The starting design is an 85-residue minibinder that lays its second and third helices against a DUF1877 family protein from Sinimarinibacterium, on a surface made mostly of loops.

Target sequence: MIGYDFRLHAGRSMLQGVEYVELQAGAFAQQYWKDDSRYVQASAFALIDRPLREASDYEDVHSTVTLAGEAVKRCCDAWRAAARRIEAGEVLTAVRALGVAHLPLIDGEIGLQAPQVIALLDGLADYFEQAAQTKSACTVVGL

Starting design: SRGAKPRLAVSQGLAAEIVGAVGDDPAFDQPVLPIRVKIQLVEELLAKLAASTDPAVRRYLEEFIRKSNDKLEEAISDTQADIAS

Modelled complex:
Amino acid sequence: MIGYDFRLHAGRSMLQGVEYVELQAGAFAQQYWKDDSRYVQASAFALIDRPLREASDYEDVHSTVTLAGEAVKRCCDAWRAAARRIEAGEVLTAVRALGVAHLPLIDGEIGLQAPQVIALLDGLADYFEQAAQTKSACTVVGL
Amino acid sequence: SRGAKPRLAVSQGLAAEIVGAVGDDPAFDQPVLPIRVKIQLVEELLAKLAASTDPAVRRYLEEFIRKSNDKLEEAISDTQADIAS
């Protein structure tokens, strides 16, 4: 059973293992595990990463990409729109707009954990916006 | 199956040799970190696969492991080039 952790972690102290993508403010400078980074379990992130794949070269959780300007805005808008759809009970539509459909029981997991998924989507959008505002870019560091 | 696991064991062995060769030199802490993390990631995924009985979950984990090992091999190659320079 894949156990999905939809939390946006502000540090590494609560992580269980290393299966986490790292989000960084600014361009990638070949630094890992930065103090202001955020972390999302890779299997959970894969369920919601379509906005990245549409806005950049991002392919999957192994990709490292840097986004700025309009690409950041497109990701933030897509994640927030999906969060509003889930709030409205349109979970299946939101899930299909957000991610890769080959994972088992995707819509069941999102429905059962809707509050956590909504918080993750809004938190990602907030982090990307803040990173773009303060450091001109946001970087997703893959596995 | 034996085919995937022997190839992973070779990659893990090469990764351990690189980590050993740089020792505890702080100048290599950041360059080596991706290799250390990728070794642990593959180990974690293999443990999850061993605990899984659902065929769909097993296929997902097998592909995840294959891609993760490809990234480990890439990190090994990149780090070997950096050390040699």

Every structure and binding outcome here comes from computation, not from experiment.

On binder helix 2, Q30, L33, P34 and V37 gather around the target's aromatic Y32 and W33. Farther along, K38 and L41 meet the target's terminal L143, while Q40, E44 and K48 line target G17, V18 and E19. On helix 3, Y60 reaches target S43 and L103, and F64, K67 and K71 surround target H62.

## Variant 1: K71L

What happens when leucine replaces a lysine on helix 3?

Result: K71L is predicted to bind worse than the starting design. Both side chains rest against target H62, so the contacts leave the drop unexplained.

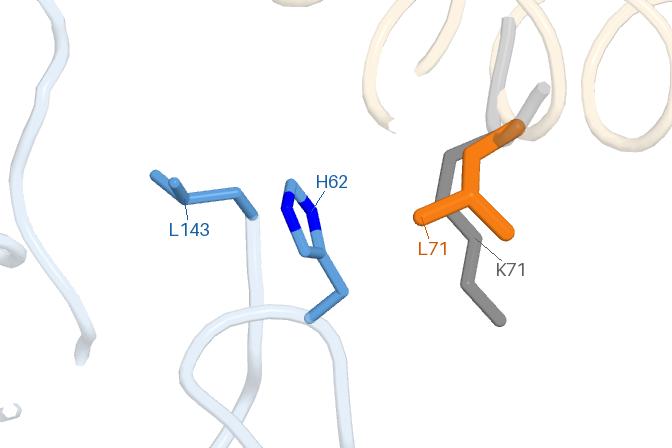
K71L beside target H62 and L143, with the old side chain gray, the new one orange and target residues blue. Here and below, any dashes link polar atoms that lie close in one sampled model; the text goes by what most predictions agree on, which may be fewer bonds.

## Variant 2: L41D

How does aspartate fare in place of a helix 2 leucine?

Result: L41D is predicted to destabilize the complex severely. Leucine packs against target E19 and L143, whereas the variant cannot be placed reliably. A short acid probably sacrifices nonpolar contact and repels target E19.

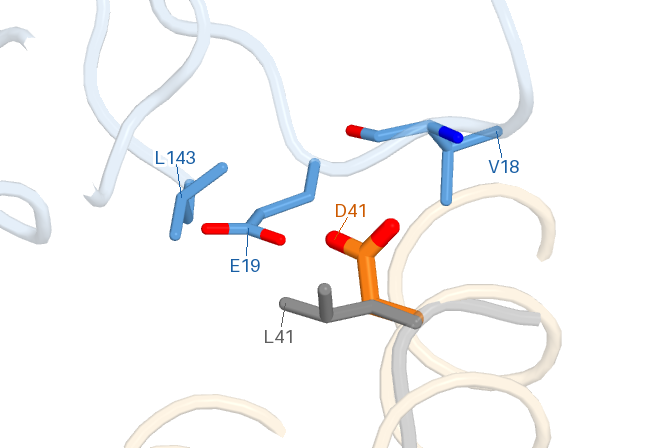
L41D laid onto the earlier pose, with target V18, E19 and L143.

## Variant 3: L41R

What about a positive charge there?

Result: With L41R, predicted binding is far weaker. Arginine keeps target L143 and hydrogen-bonds to the target V18 backbone, but no longer packs against E19. Binder Y60 also loses its hydrogen bond to target S43. With both charges disfavored, this site seems to need a hydrophobic residue.

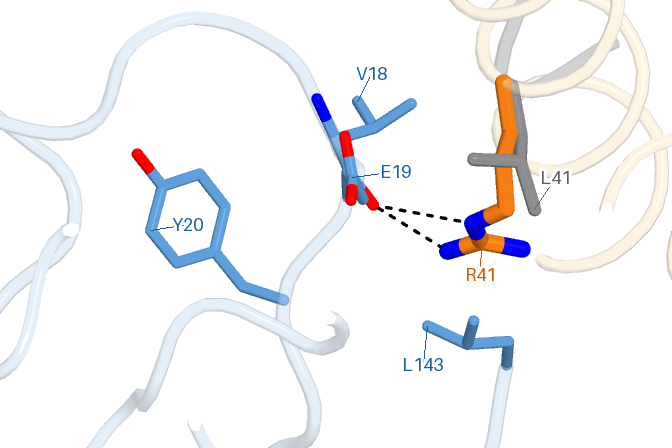
L41R with target V18, E19, Y20 and L143.

## Variant 4: P34V

What comes of exchanging a helix 2 proline for valine?

Result: P34V is predicted to bind more tightly and becomes the working design. Valine touches target Y32 as proline does, while binder L33 loses that contact. The gain may come from the helix itself, since valine has the backbone NH that proline lacks.

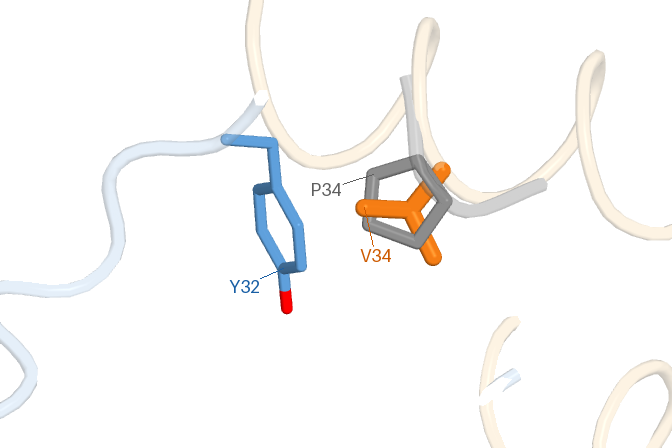
P34V beside target Y32.

## Variant 5: S68Y

How does tyrosine compare with a small serine on helix 3?

Result: S68Y is predicted to be very harmful. Serine only grazes target H62, and with tyrosine the model finds no convincing binding arrangement. The ring may be too bulky for this spot.

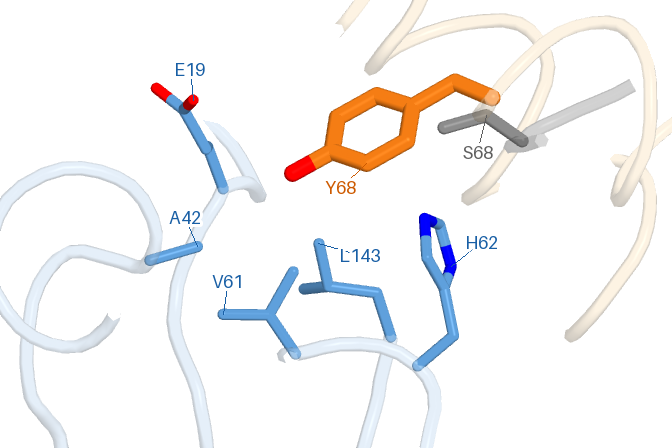
S68Y with target E19, V61, H62 and L143.

## Variant 6: K71L with V34

What does leucine at position 71 do now that the binder carries V34?

Result: K71L is again predicted to bind more weakly, still touching target H62. The repeat suggests that lysine's charge or reach matters.

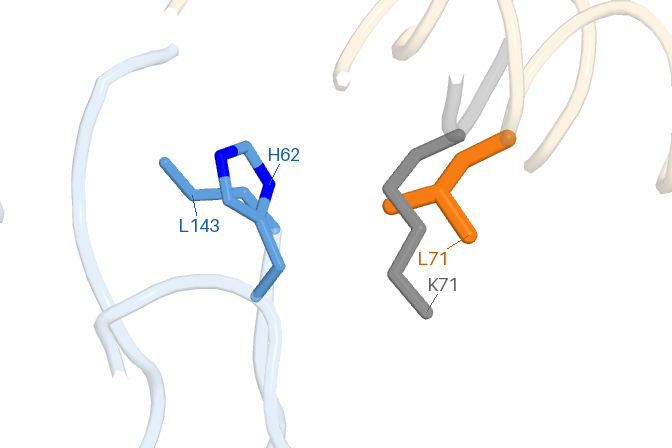
K71L near target H62 and L143.

## Variant 7: K38Q

What if a helix 2 lysine becomes neutral glutamine?

Result: K38Q is predicted to bind far worse. The hydrogen bond to the target L143 backbone fades to a glancing contact. Target Y32 also loses its hydrogen bond with binder Q30 and its packing with V34. Since L143 ends the target chain, its carboxylate may favor a positive partner.

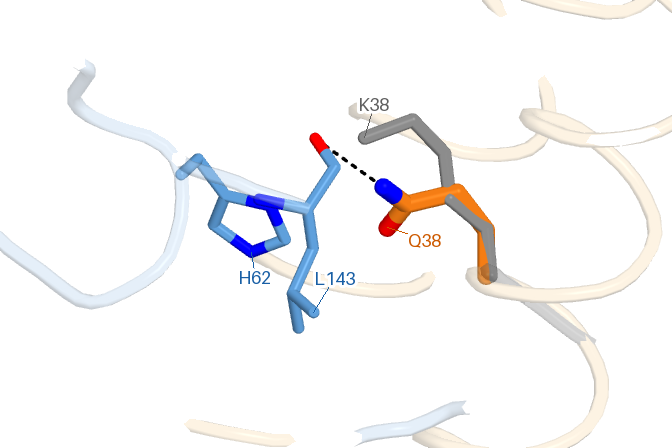
K38Q with target H62 and L143, the old binder laid onto the new pose.

## Variant 8: L33E

How does glutamate do in place of leucine early in helix 2?

Result: L33E is predicted to stabilize the complex, and it joins P34V in the working design. Either residue lies against target W33, but new contacts appear elsewhere. Binder Q30 packs against target Y32, V34 reaches target W33, and S68 hydrogen-bonds to target H62. The binder may be settling into a closer fit.

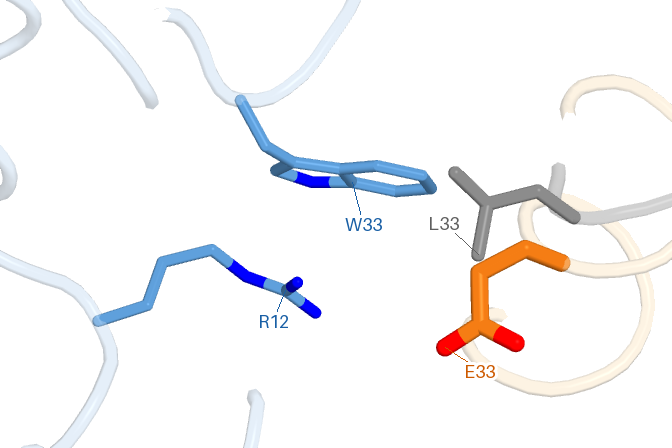
L33E with target R12 and W33.

## Variant 9: F64I

What follows when isoleucine replaces a helix 3 phenylalanine?

Result: Predicted binding is weaker with F64I. The ring spans target E19, V61, H62 and L143, while isoleucine reaches only H62, and binder Y60 loses its bond to target S43. New packing of binder E44 and L45 against target V18 and E19 apparently does not compensate.

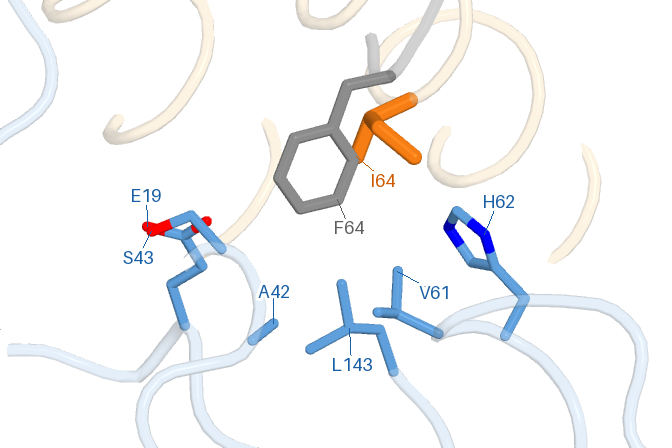
F64I among target E19, S43, V61, H62 and L143.

## Variant 10: E33D

Does the length of the acid at position 33 matter?

Result: E33D is predicted to bind about as well, so E33 stays. The shorter aspartate still meets target W33, suggesting that glutamate's extra reach is unnecessary.

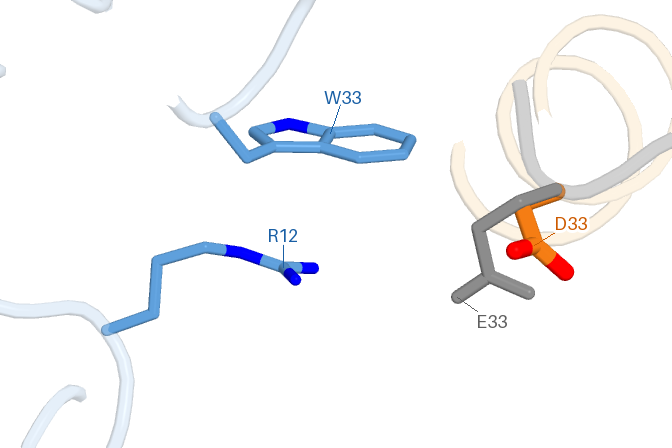
E33D beside target R12 and W33.

## Variant 11: E33S

Does the charge at that position matter?

Result: E33S is predicted to be harmless, and the working design is unchanged. Serine keeps the contact with target W33, and binder Y60 picks up target P104. The earlier gain therefore probably reflects trading leucine for something polar, rather than adding negative charge.

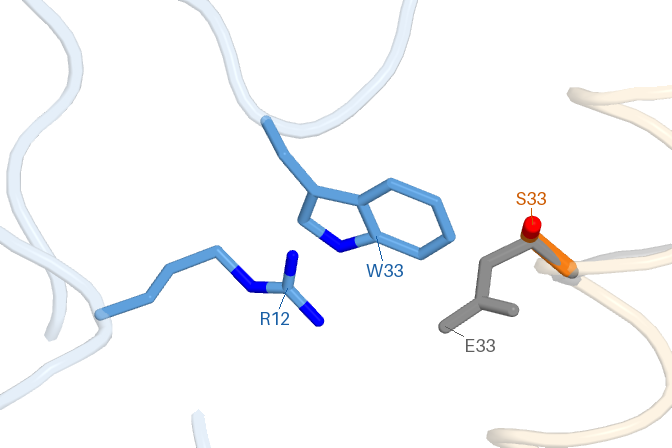
E33S near target R12 and W33.

## Variant 12: V37L

What does a larger hydrophobic residue do at position 37 of helix 2?

Result: V37L is predicted to bind worse. Valine touches both target V18 and W33, but leucine retains only W33. The compact shape seems better suited to bridging them.

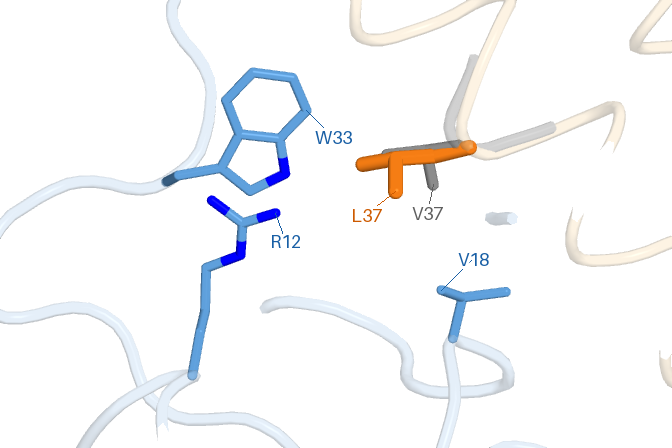
V37L with target R12, V18 and W33.

## Variant 13: Y60L

How does leucine compare with the tyrosine on helix 3?

Result: Y60L is predicted to destabilize the complex. Tyrosine hydrogen-bonds to target S43 and lies against H102 and L103. Leucine holds only L103, and the missing hydroxyl and ring plausibly explain the loss.

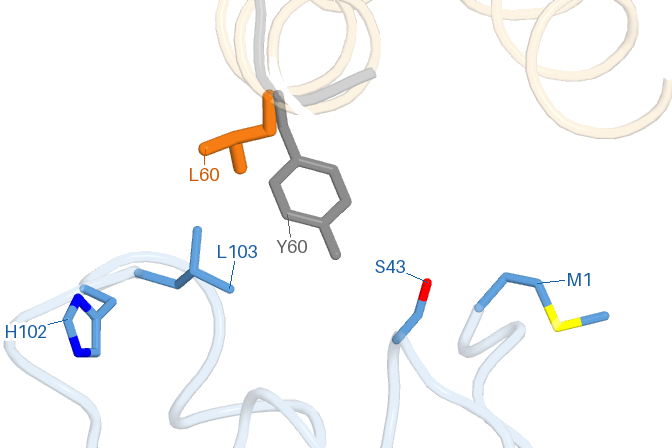
Y60L with target M1, S43, H102 and L103.

## Variant 14: V57A

What happens when a helix 3 valine is trimmed to alanine?

Result: V57A leaves predicted binding about the same and is not kept. Valine touches target M1, while alanine has no lasting partner, so that contact appears to contribute little.

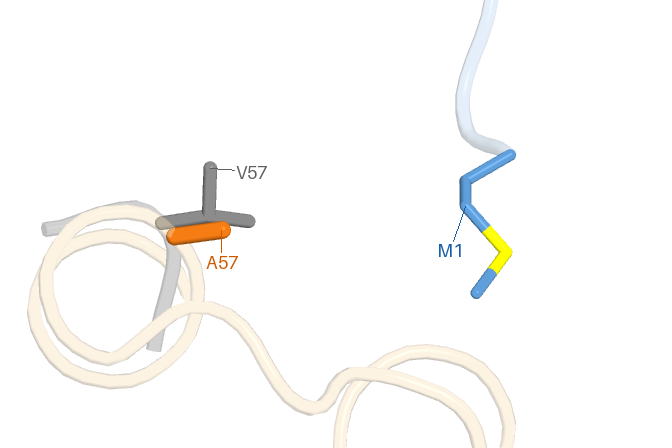
V57A beside target M1.

## Variant 15: D54S

What does serine do in place of aspartate in the loop before helix 3?

Result: D54S is predicted to be neutral and is not carried forward. Aspartate makes no consistent target contact, and serine merely brushes target L105, as suits a peripheral position.

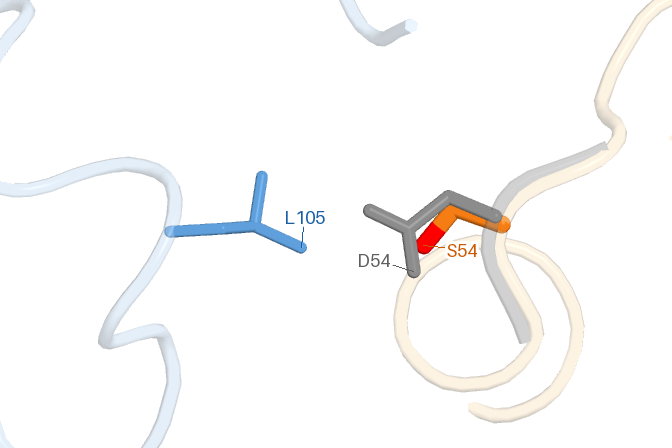
D54S near target L105.

## Variant 16: F64L

How does leucine fare at position 64?

Result: F64L is predicted to bind about as tightly, and F64 stays. Like isoleucine, leucine keeps only target H62 of the ring's partners. Here, though, binder Y60 retains its bond to target S43, and binder S68 gains a backbone hydrogen bond to H62. Isoleucine's branching next to the backbone may suit this helix less well.

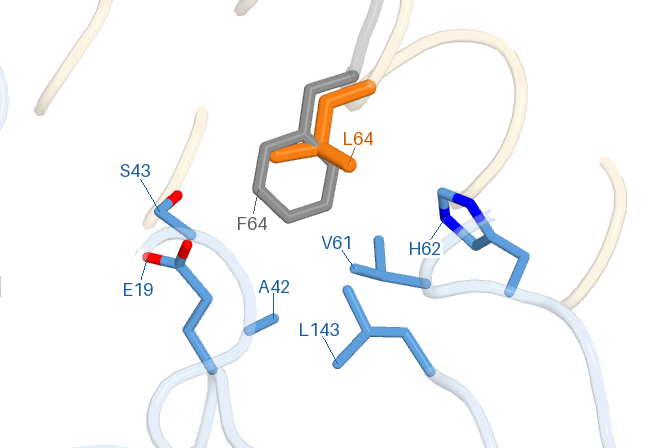
F64L among target E19, S43, V61, H62 and L143.

## Variant 17: V57W

What about a bulky tryptophan at position 57?

Result: Predicted binding is essentially unchanged with V57W, so valine remains. Tryptophan trades target M1 for I2, Y4 and P104, showing that broader contact need not improve a prediction.

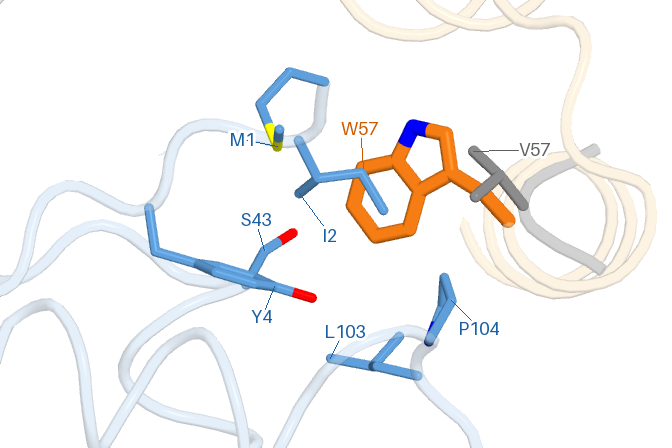
V57W with target M1, I2, Y4 and P104.

## What this target wants

The best design overall is P34V/L33E. It is predicted to bind far better than the start, with a confidently modelled interface.

Final design: SRGAKPRLAVSQGLAAEIVGAVGDDPAFDQPVEVIRVKIQLVEELLAKLAASTDPAVRRYLEEFIRKSNDKLEEAISDTQADIAS

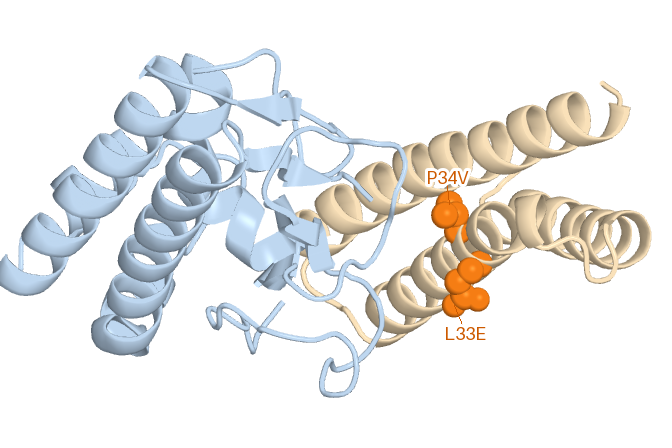
The final complex, with the target pale blue, the binder pale orange and the P34V/L33E side chains as orange spheres.

On binder helix 2, the predictions favor a hydrophobic strip: V34 against target Y32 and W33, compact V37 between V18 and W33, and L41 against V18, E19 and L143. They also favor a polar residue at 33 and lysine at 38 for the target's chain end. Binder Q30 and E44 hydrogen-bond to the target backbone, and K48 and K67 form salt bridges with target E19 and D60, though no variant changes these residues.

On helix 3, they favor tyrosine at 60 for target S43, phenylalanine or leucine at 64, and small S68 and K71 beside target H62. Binder positions 54 and 57 look tolerant. They argue against a charge at 41, glutamine at 38, isoleucine at 64, tyrosine at 68, and leucine at 37, 60 or 71.